Editing a helical minibinder against an acyltransferase

The target is an acyltransferase from Candidatus Rokubacteria bacterium, possibly a single domain of it: MRLRRWLHRGLVEWLKALLLIVFRTRLFSLVQQVKTHADILNLKSSLGSCGQAVSIQWPVVVAEPETVHLGQEVSLAAFVHVWGGGGVYIGNRVMIGAHTAIASRTHDYGQDIMYYTVVRKPVTIEDDVWIGSNCVILPGIHIGEGAVVGAGSVVTRDIDAKTVVAGVPARVVARRRERAVQGSEATRGD

The starting binder has 64 residues: DSEEYAKEQLKNAIAAGQRYISALENADKVSEETIFLEKVGFYIALENFLKALLQALKDKEQSQ

Here is the predicted structure of the unmutated complex.
């Protein structure tokens, strides 16, 4: 019996198979990464407008993206869902936490057959807003400059500039001070 | 230029693929080891292209 030769030949074939598995695994990983970045670029080009330095942690979902407008230096964390259609206008340096939903369209619960209804109301998020993770922003909401939305909040009313809101429904829990950087830069000549 | 480098790596991957196909078409004239080595060479060239393409896409994302 030529058992040693069979074992050596079997080992060589096992090593070849392992090498091919390693290459195929690495190629598949690279294909997935290429697809991710292509999807991000395709999304950015499909938006109504998109400023520079927009950071998207894939995946995200944007429905009717031609009605969605992002300013500069916007950050969308993973699993953000934006329902366009009613218009979504996001300013500059806005951070949106993971799993947050922003809806600009809904159904009319005042009708007998809600399934067939569509109500479109724009959402506006001004500059320097920070929206935490797992928030819901309802259609028609305006979030003023520099506001903060605490994680897990449901925003049912407009939010004034530089306020901190949290909860379900979201309520004011604090106000931010006026931006000292603006005053400091203007008066710091020396 | 990352886009130009990705283009060069694409050309290399195409050439490697043509060598592998040629080895397969001449399977009655070349050893199994030769066919295996051409296959690995093609996988390496594909990996180099995909890495270059990935970098080019990342660069484009940052410039937008």
């Amino acid at each position: 019996m030529r058992l040693r030769r069979w074992l050596h030949r079997g080992l060589v074939e096992w090593l070849k198979a392992l090498l091919l598995i390693v290459f195929r695994t690495r190629l598949f990983s690279l294909v997935q990464q290429v697809k991710t970045h292509a999807d991000i670029l395709n999304l950015k080009s499909s938006l109504g407008s998109c400023g520079q330095a927009v950071s998207i942690q894939w995946p995200v979902v944007v429905a009717e993206p031609e009605t969605v407008h992002l300013g500069q230096e916007v950050s969308l964390a993973a699993f953000v869902h934006v329902w366009g259609g009613g218009g979504v206008y996001i300013g500059n340096r806005v951070m949106i936490g993971a799993h947050t939903a922003i809806a600009s369209r809904t159904h009319d619960y005042g009708q007998d057959i809600m399934y067939y209804t569509v109500v479109r109301k724009p959402v506006t998020i001004e500059d320097d807003v920070w929206i935490g993770s797992n928030c819901v922003i309802l259609p028609g909401i305006h979030i003023g400059e520099g506001a903060v939305v605490g994680a897990g909040s449901v925003v049912t009313r407009d939010i004034d500039a530089k306020t901190v809101v949290a909860g379900v429904p979201a309520r004011v829990v604090a106000r931010r001070r006026e931006r000292a950087v603006q005053g400091s830069e203007a008066t710091r000549g020396d | 230029d990352s886009e130009e480098y990705a283009k060069e790596q694409l050309k290399n991957a195409i050439a490697a693929g043509q060598r592998y196909i040629s080895a397969l078409e001449n399977a009655d004239k070349v050893s199994e080891e030769t066919i295996f080595l051409e296959k690995v060479g093609f996988y390496i060239a594909l990996e180099n292209f995909l890495k270059a393409l990935l970098q080019a896409l990342k660069d484009k994302e940052q410039s937008q």

The site is a largely helical stretch of the target, from about Lys16 to Ser45, plus nearby loop residues. Target Leu20, Phe23, Leu27, Leu30, Val31, Val34 and Leu41 form a greasy strip, with polar residues such as Arg24, Arg26 and His37 alongside. The binder lays its second helix along this strip. All structures and binding outcomes here are predictions from a model, and none has been measured. Each step edits the best binder so far, called the parent sequence.

We begin with Glu33Arg/Leu46Gln. This binder is predicted to bind far less avidly than the parent sequence, and the model cannot place it reliably. In the parent, binder Glu33 grazes target Lys16 and binder Leu46 rests against target Leu27. Arginine would bring a positive charge near a lysine, and glutamine would put a polar group on the greasy strip. Either could be responsible.

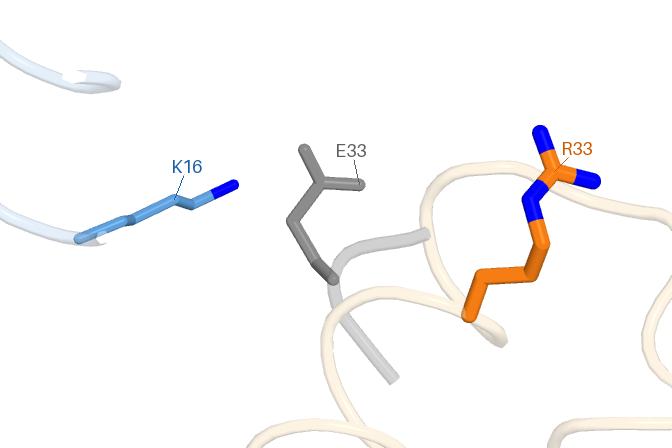
Glu33Arg, overlaid on the parent's pose near target Lys16, with the old side chain gray, the new one orange and target residues blue. Dashes in these pictures mark polar contacts in a single prediction; the text goes by what most predictions agree on, which may be fewer bonds.

Think of Phe36Ala/Gly41Lys as a large downgrade to predicted binding, again without a dependable pose. Binder Phe36 covers target Lys16 and Leu20, which alanine's methyl group can hardly do. Binder Gly41 has no lasting contact with the target, but a long, charged replacement could disturb the binder's own packing.

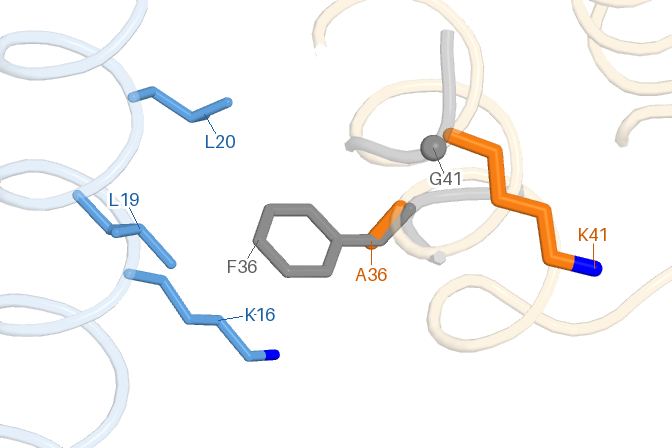
Phe36Ala/Gly41Lys with target Lys16, Leu19 and Leu20.

Scoring of Asp1Ser/Tyr43Phe places it about level with the parent in predicted binding, so the parent stays. Binder residue 1 is free of the target in both forms. Binder Tyr43 lies among target Leu20, Phe23, Arg24 and Leu27, and phenylalanine keeps the hydrophobic partners while losing Arg24. The ring seems to matter more than its hydroxyl.

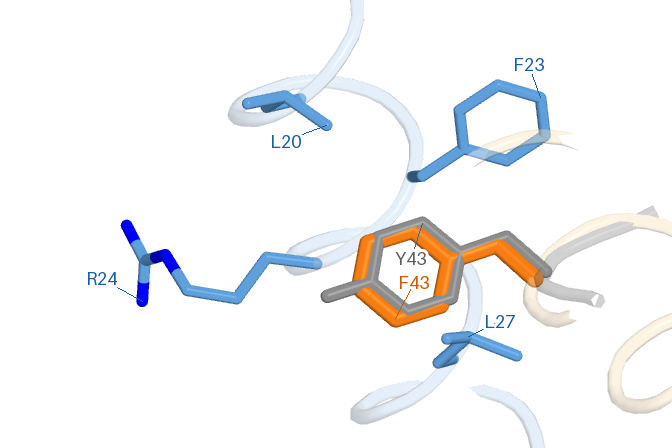
Tyr43Phe with target Leu20, Phe23, Arg24 and Leu27.

The binder with Leu46Tyr/Leu50Phe is expected to bind less avidly than the parent. Binder Phe50 keeps the leucine's contacts with target Leu30 and Val31 and adds Leu27, while binder Tyr46 only brushes Leu27, where Leu46 sat firmly. These positions are a helical turn apart, so two bulky rings may crowd each other.

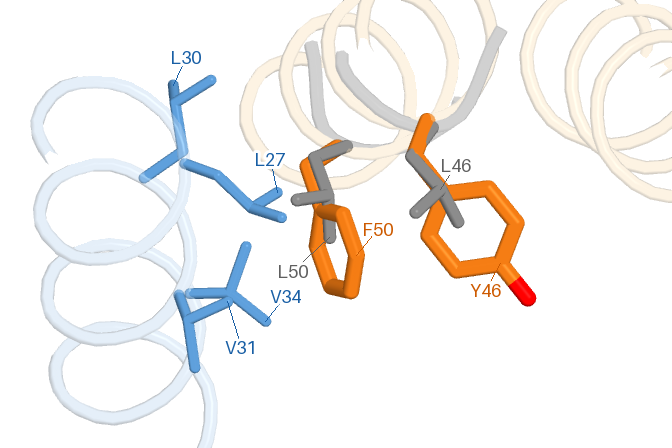
Leu46Tyr/Leu50Phe with target Leu27, Leu30, Val31 and Val34.

Think of Glu61Ser as a downgrade to computed binding. Near the end of the binder's second helix, Glu61 hydrogen bonds to target His37 and leans on His37, Ile40 and Leu41. Serine loses the bond and only skims target Ile40, Leu41 and Lys44. It is probably too short to span the gap.

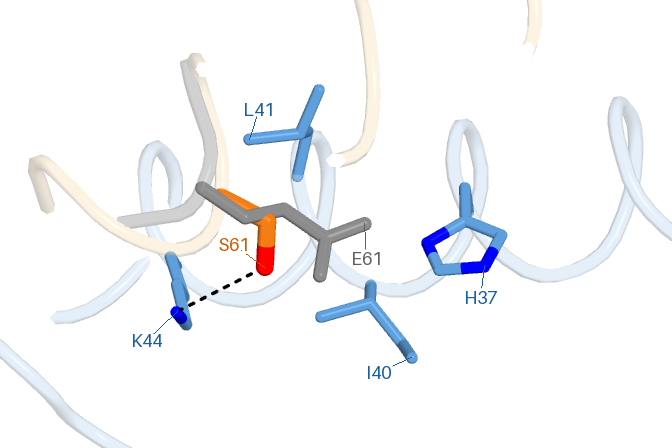
Glu61Ser with target His37, Ile40, Leu41 and Lys44.

Scoring of Glu33Asp/Leu53Val puts its predicted binding roughly level with the parent's, and it is not kept. Binder Val53 meets target Val34 just as leucine does. Binder Asp33 forms salt bridges with target Arg9 and Lys16, but also approaches the like-charged target Glu13. That repulsion may offset the gain, and exposed salt bridges often add little because water competes for the charges.

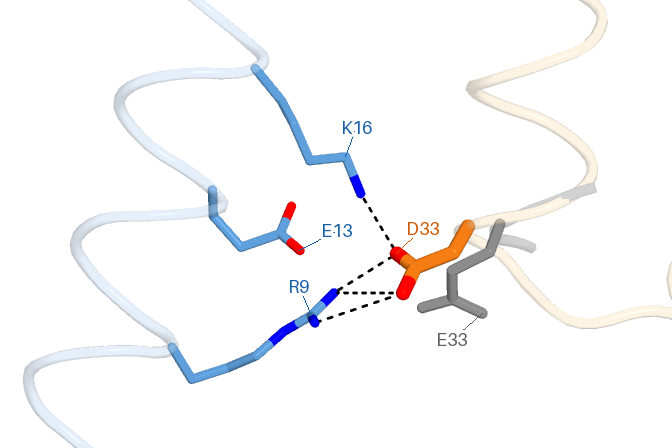
Glu33Asp with target Arg9, Glu13 and Lys16.

The binder with Tyr43Val/Ile44Phe should, by prediction, bind less avidly than the parent. Binder Val43 still reaches target Phe23 and Leu27 but gives up Leu20 and Arg24. Binder Phe44 finds only target Phe23, as isoleucine does, and binder Leu46 loses target Leu27. Since phenylalanine is tolerated at 43, losing the ring there is a plausible cause, though the edit at 44 may contribute.

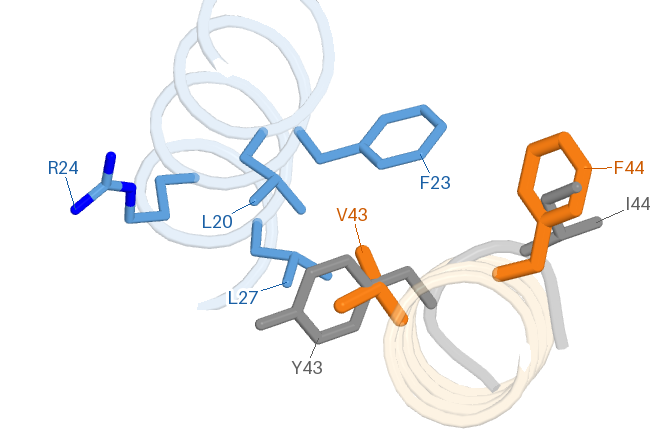
Tyr43Val/Ile44Phe with target Leu20, Phe23, Arg24 and Leu27.

Think of Glu47Pro/Leu57Val as a severe downgrade to predicted binding, with no trustworthy model of the complex. In the parent, binder Glu47 forms a salt bridge with target Arg26 and lies against Leu30, while binder Leu57 touches target Val34, His37 and Leu41. Proline removes the charge and lacks the backbone NH that a helix needs. Valine is shorter than leucine and less suited to helices, so both edits could undermine the binding helix.

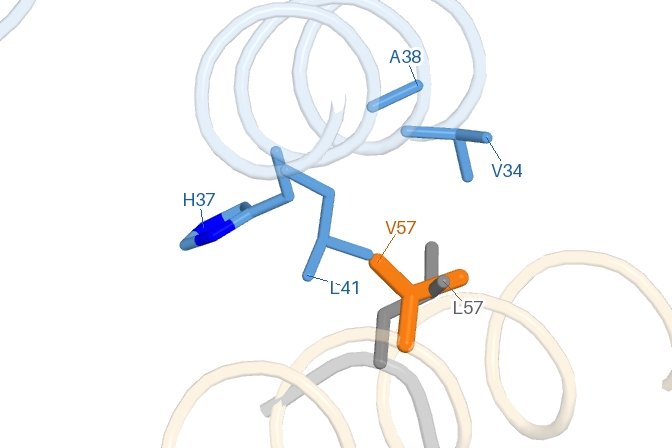
Leu57Val with target Val34, His37, Ala38 and Leu41.

Scoring of Glu61Asn places it above the parent in predicted binding, and it becomes the new parent sequence. In place of the glutamate's bond to target His37, binder Asn61 hydrogen bonds to that residue's backbone. It stays against target Ile40 and Leu41 and adds a backbone hydrogen bond with target Lys44, although binder Leu57 lets go of target Leu41. A neutral amide, longer than serine and able to donate hydrogen bonds, appears to fit this spot.

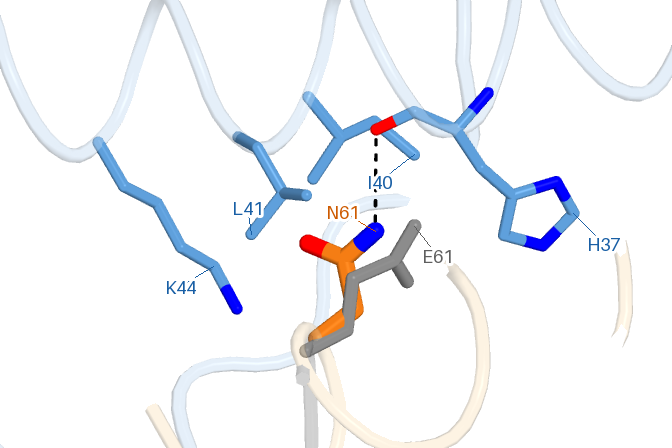
Glu61Asn with target His37, Ile40, Leu41 and Lys44.

The binder with Tyr43Asp/Leu54Asn is predicted to bind much less avidly than the parent, and its position on the target is uncertain. The edits remove binder Tyr43 from its cluster around target Phe23, and binder Leu54 from target Gln33, Val34 and His37. Both replacements are short and polar. Burying them would mean shedding water with little hydrophobic contact in return.

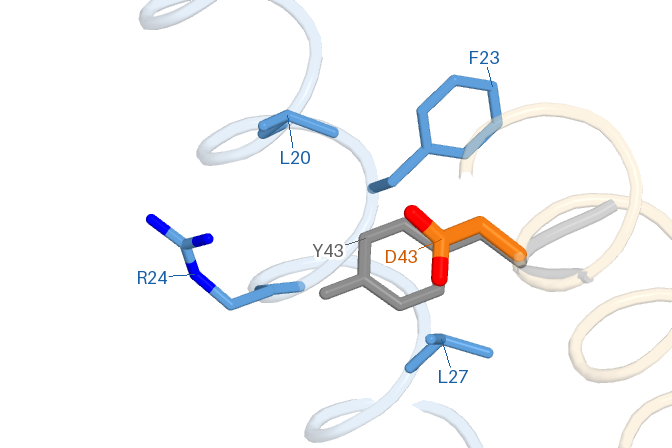
Tyr43Asp, overlaid on the parent's pose, with target Leu20, Phe23, Arg24 and Leu27.

Think of Glu47Asp/Leu54Val as a downgrade to modelled binding. Binder Asp47 keeps the salt bridge with target Arg26 but no longer touches Leu30. Binder Val54 keeps target Gln33 and Val34 but falls short of His37. A new contact between binder Val40 and target Leu19 does not make up the difference. Each edit preserves the chemistry and removes a carbon, which suggests that reach matters at one or both positions.

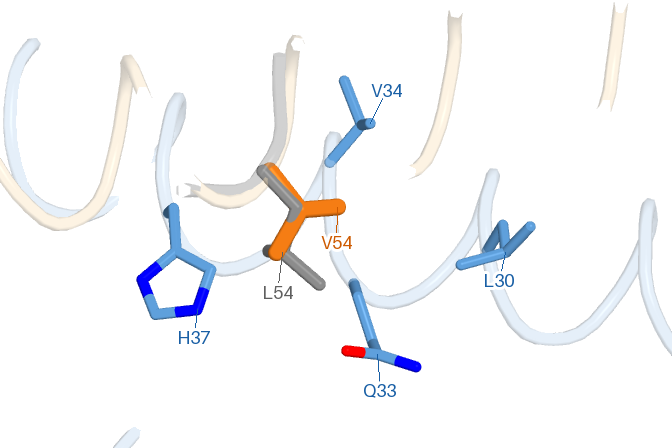
Leu54Val with target Leu30, Gln33, Val34 and His37.

Scoring of Leu46Met/Asn61Val ranks it below the parent for predicted binding. Binder Met46 meets target Leu27, as leucine does. Binder Val61 nestles against target His37, Ile40 and Leu41 and keeps the backbone bond with Lys44, but its side chain cannot hydrogen bond to the His37 backbone. That loss is the visible suspect, and it fits the serine result, although methionine is not tested alone.

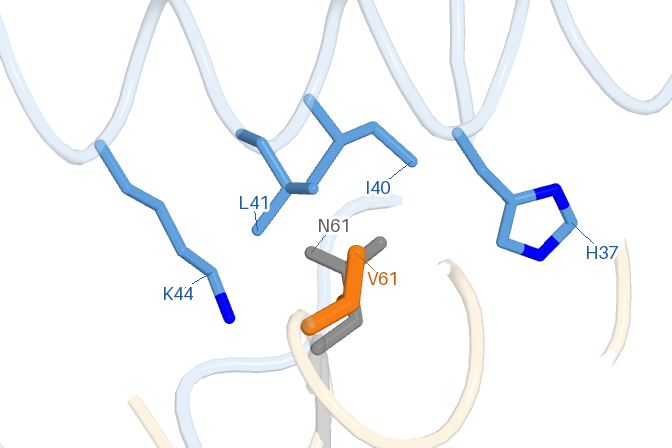
Asn61Val with target His37, Ile40, Leu41 and Lys44.

The binder with Glu33Met/Gln64Phe is expected to bind more avidly than the parent, and both edits are carried forward. Binder Met33 gives up the glutamate's faint contact with target Lys16. At the binder's tail, Gln64 lies against target Lys44 and makes backbone hydrogen bonds with target Lys44, Ala53 and Val54. Phe64 trades those bonds for a seat among target Leu41, Lys44, Ser45 and Cys50. Burial of the ring is an appealing explanation, and binder Lys51 also loses a like-charge encounter with target Arg26, but neither edit can be credited alone.

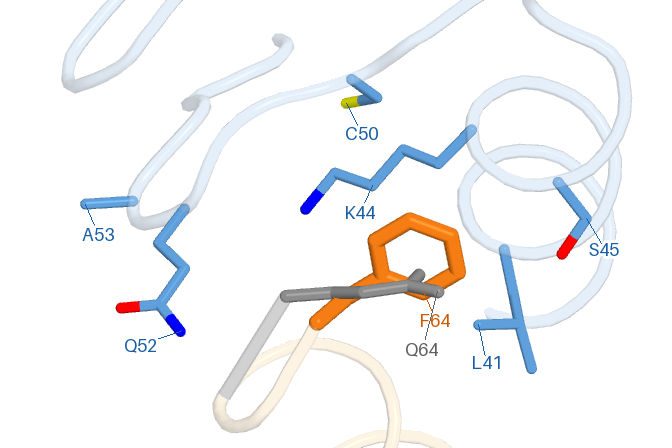
Gln64Phe with target Leu41, Lys44, Ser45, Cys50, Gln52 and Ala53.

Think of Phe36Tyr/Lys58Arg as a downgrade to predicted binding. Binder Tyr36 gains a hydrogen bond to the backbone of target Lys16 and keeps Leu20, but loses the Leu19 contact that Phe36 has in this parent. Binder Arg58 stays on target His37 and adds a hydrogen bond to target Gln33. The new bonds may not repay the lost hydrophobic contact and the cost of taking polar groups out of water.

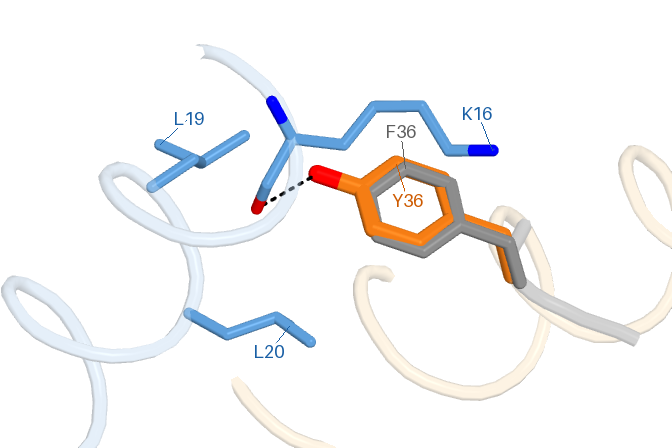
Phe36Tyr with target Lys16, Leu19 and Leu20.

Scoring of Val40Ile leaves predicted binding about level with the parent's, and valine stays. Binder Ile40 retains target Phe23 and extends to target Leu19. There seems to be room for the extra carbon, but little reward for it.

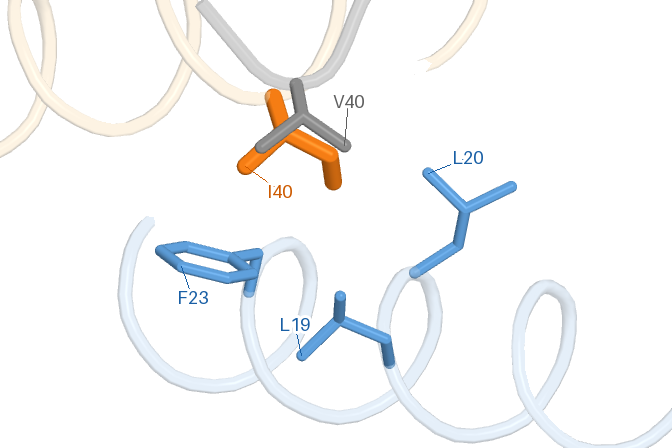
Val40Ile with target Leu19, Leu20 and Phe23.

The binder with Tyr20Phe/Ile21Ala should bind more avidly than the parent according to the model, and it becomes the parent sequence. Both residues are in the binder's first helix, and neither holds a contact with the target before or after, so the contacts do not explain the gain. One possibility is that the first helix now supports the second better, as alanine favors helices.

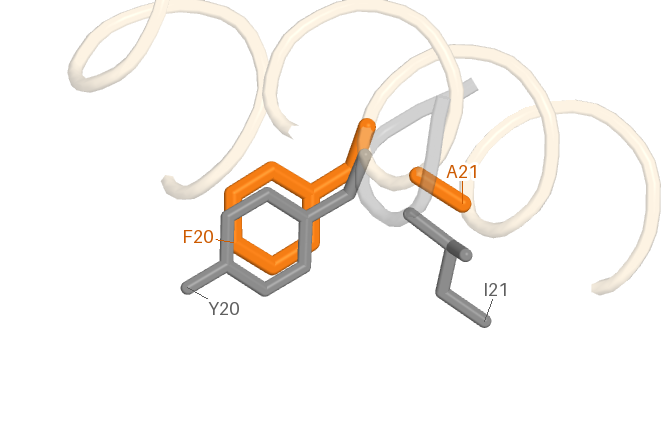
Tyr20Phe/Ile21Ala, with no target residue near enough to be drawn.

Think of Phe36Ala/Ala56Tyr as a large downgrade to computed binding. Binder Ala36 loses the ring's hold on target Lys16, Leu19 and Leu20, and binder residue 56 stays clear of the target in either form. The loss spreads, as binder Lys39 leaves target Leu20 and binder Tyr43 loses a hydrogen bond it has in this parent with target Arg24. Phe36Ala has now fared very poorly with two different partner edits, which suggests that the ring anchors this end of the helix.

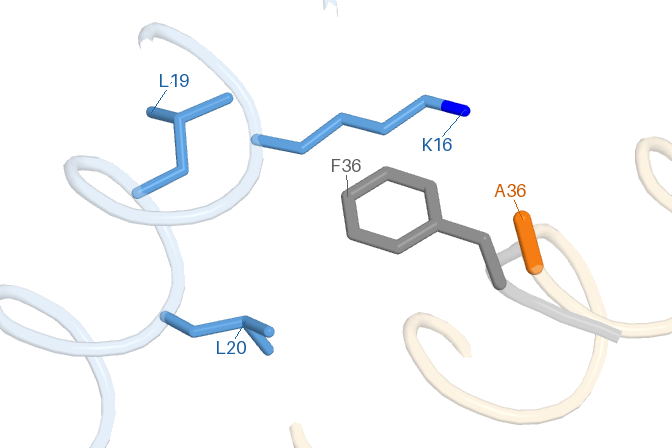
Phe36Ala with target Lys16, Leu19 and Leu20.

The best design carries Tyr20Phe/Ile21Ala/Glu33Met/Glu61Asn/Gln64Phe. It is predicted to bind far better than the start, with a confidently modelled interface. Its sequence is: DSEEYAKEQLKNAIAAGQRFASALENADKVSEMTIFLEKVGFYIALENFLKALLQALKDKNQSF

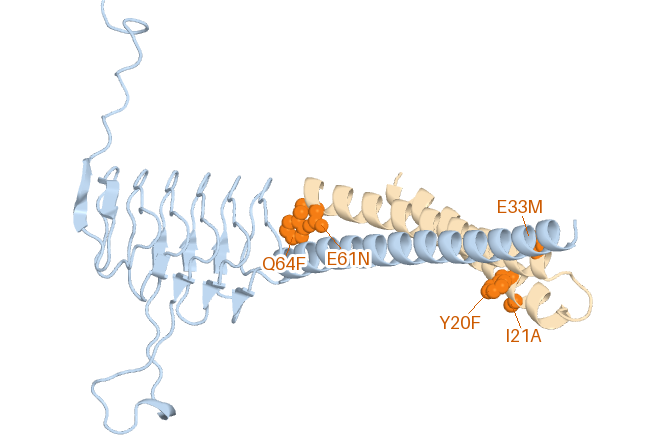
The final complex, with the target pale blue, the binder pale orange and the side chains that differ from the start as orange spheres.

For this target, the predictions favor an unbroken helix with a hydrophobic face and an aromatic ring at each end of the interface. Binder position 36 does best as phenylalanine, over target Lys16, Leu19 and Leu20. Position 43 suits tyrosine or phenylalanine beside target Phe23, with valine or isoleucine at 40 and isoleucine at 44. Leucines at binder 50, 54 and 57 follow the strip from target Leu30 to His37, while 53 appears to accept valine too. Binder Glu47 both pairs with target Arg26 and covers Leu30. At the far end, the favored combination is binder Asn61, bonding to the backbone of target His37 and Leu41, and binder Phe64, lying near target Cys50.

The predictions argue against proline within the binding helix, short or polar replacements along its hydrophobic face, paired rings at binder 46 and 50, and serine at 61. Most of this evidence comes from paired edits, so single preferences remain tentative. Extra salt bridges or hydrogen bonds do not guarantee better predicted binding, while edits away from the interface, as at binder 20 and 21, can improve it.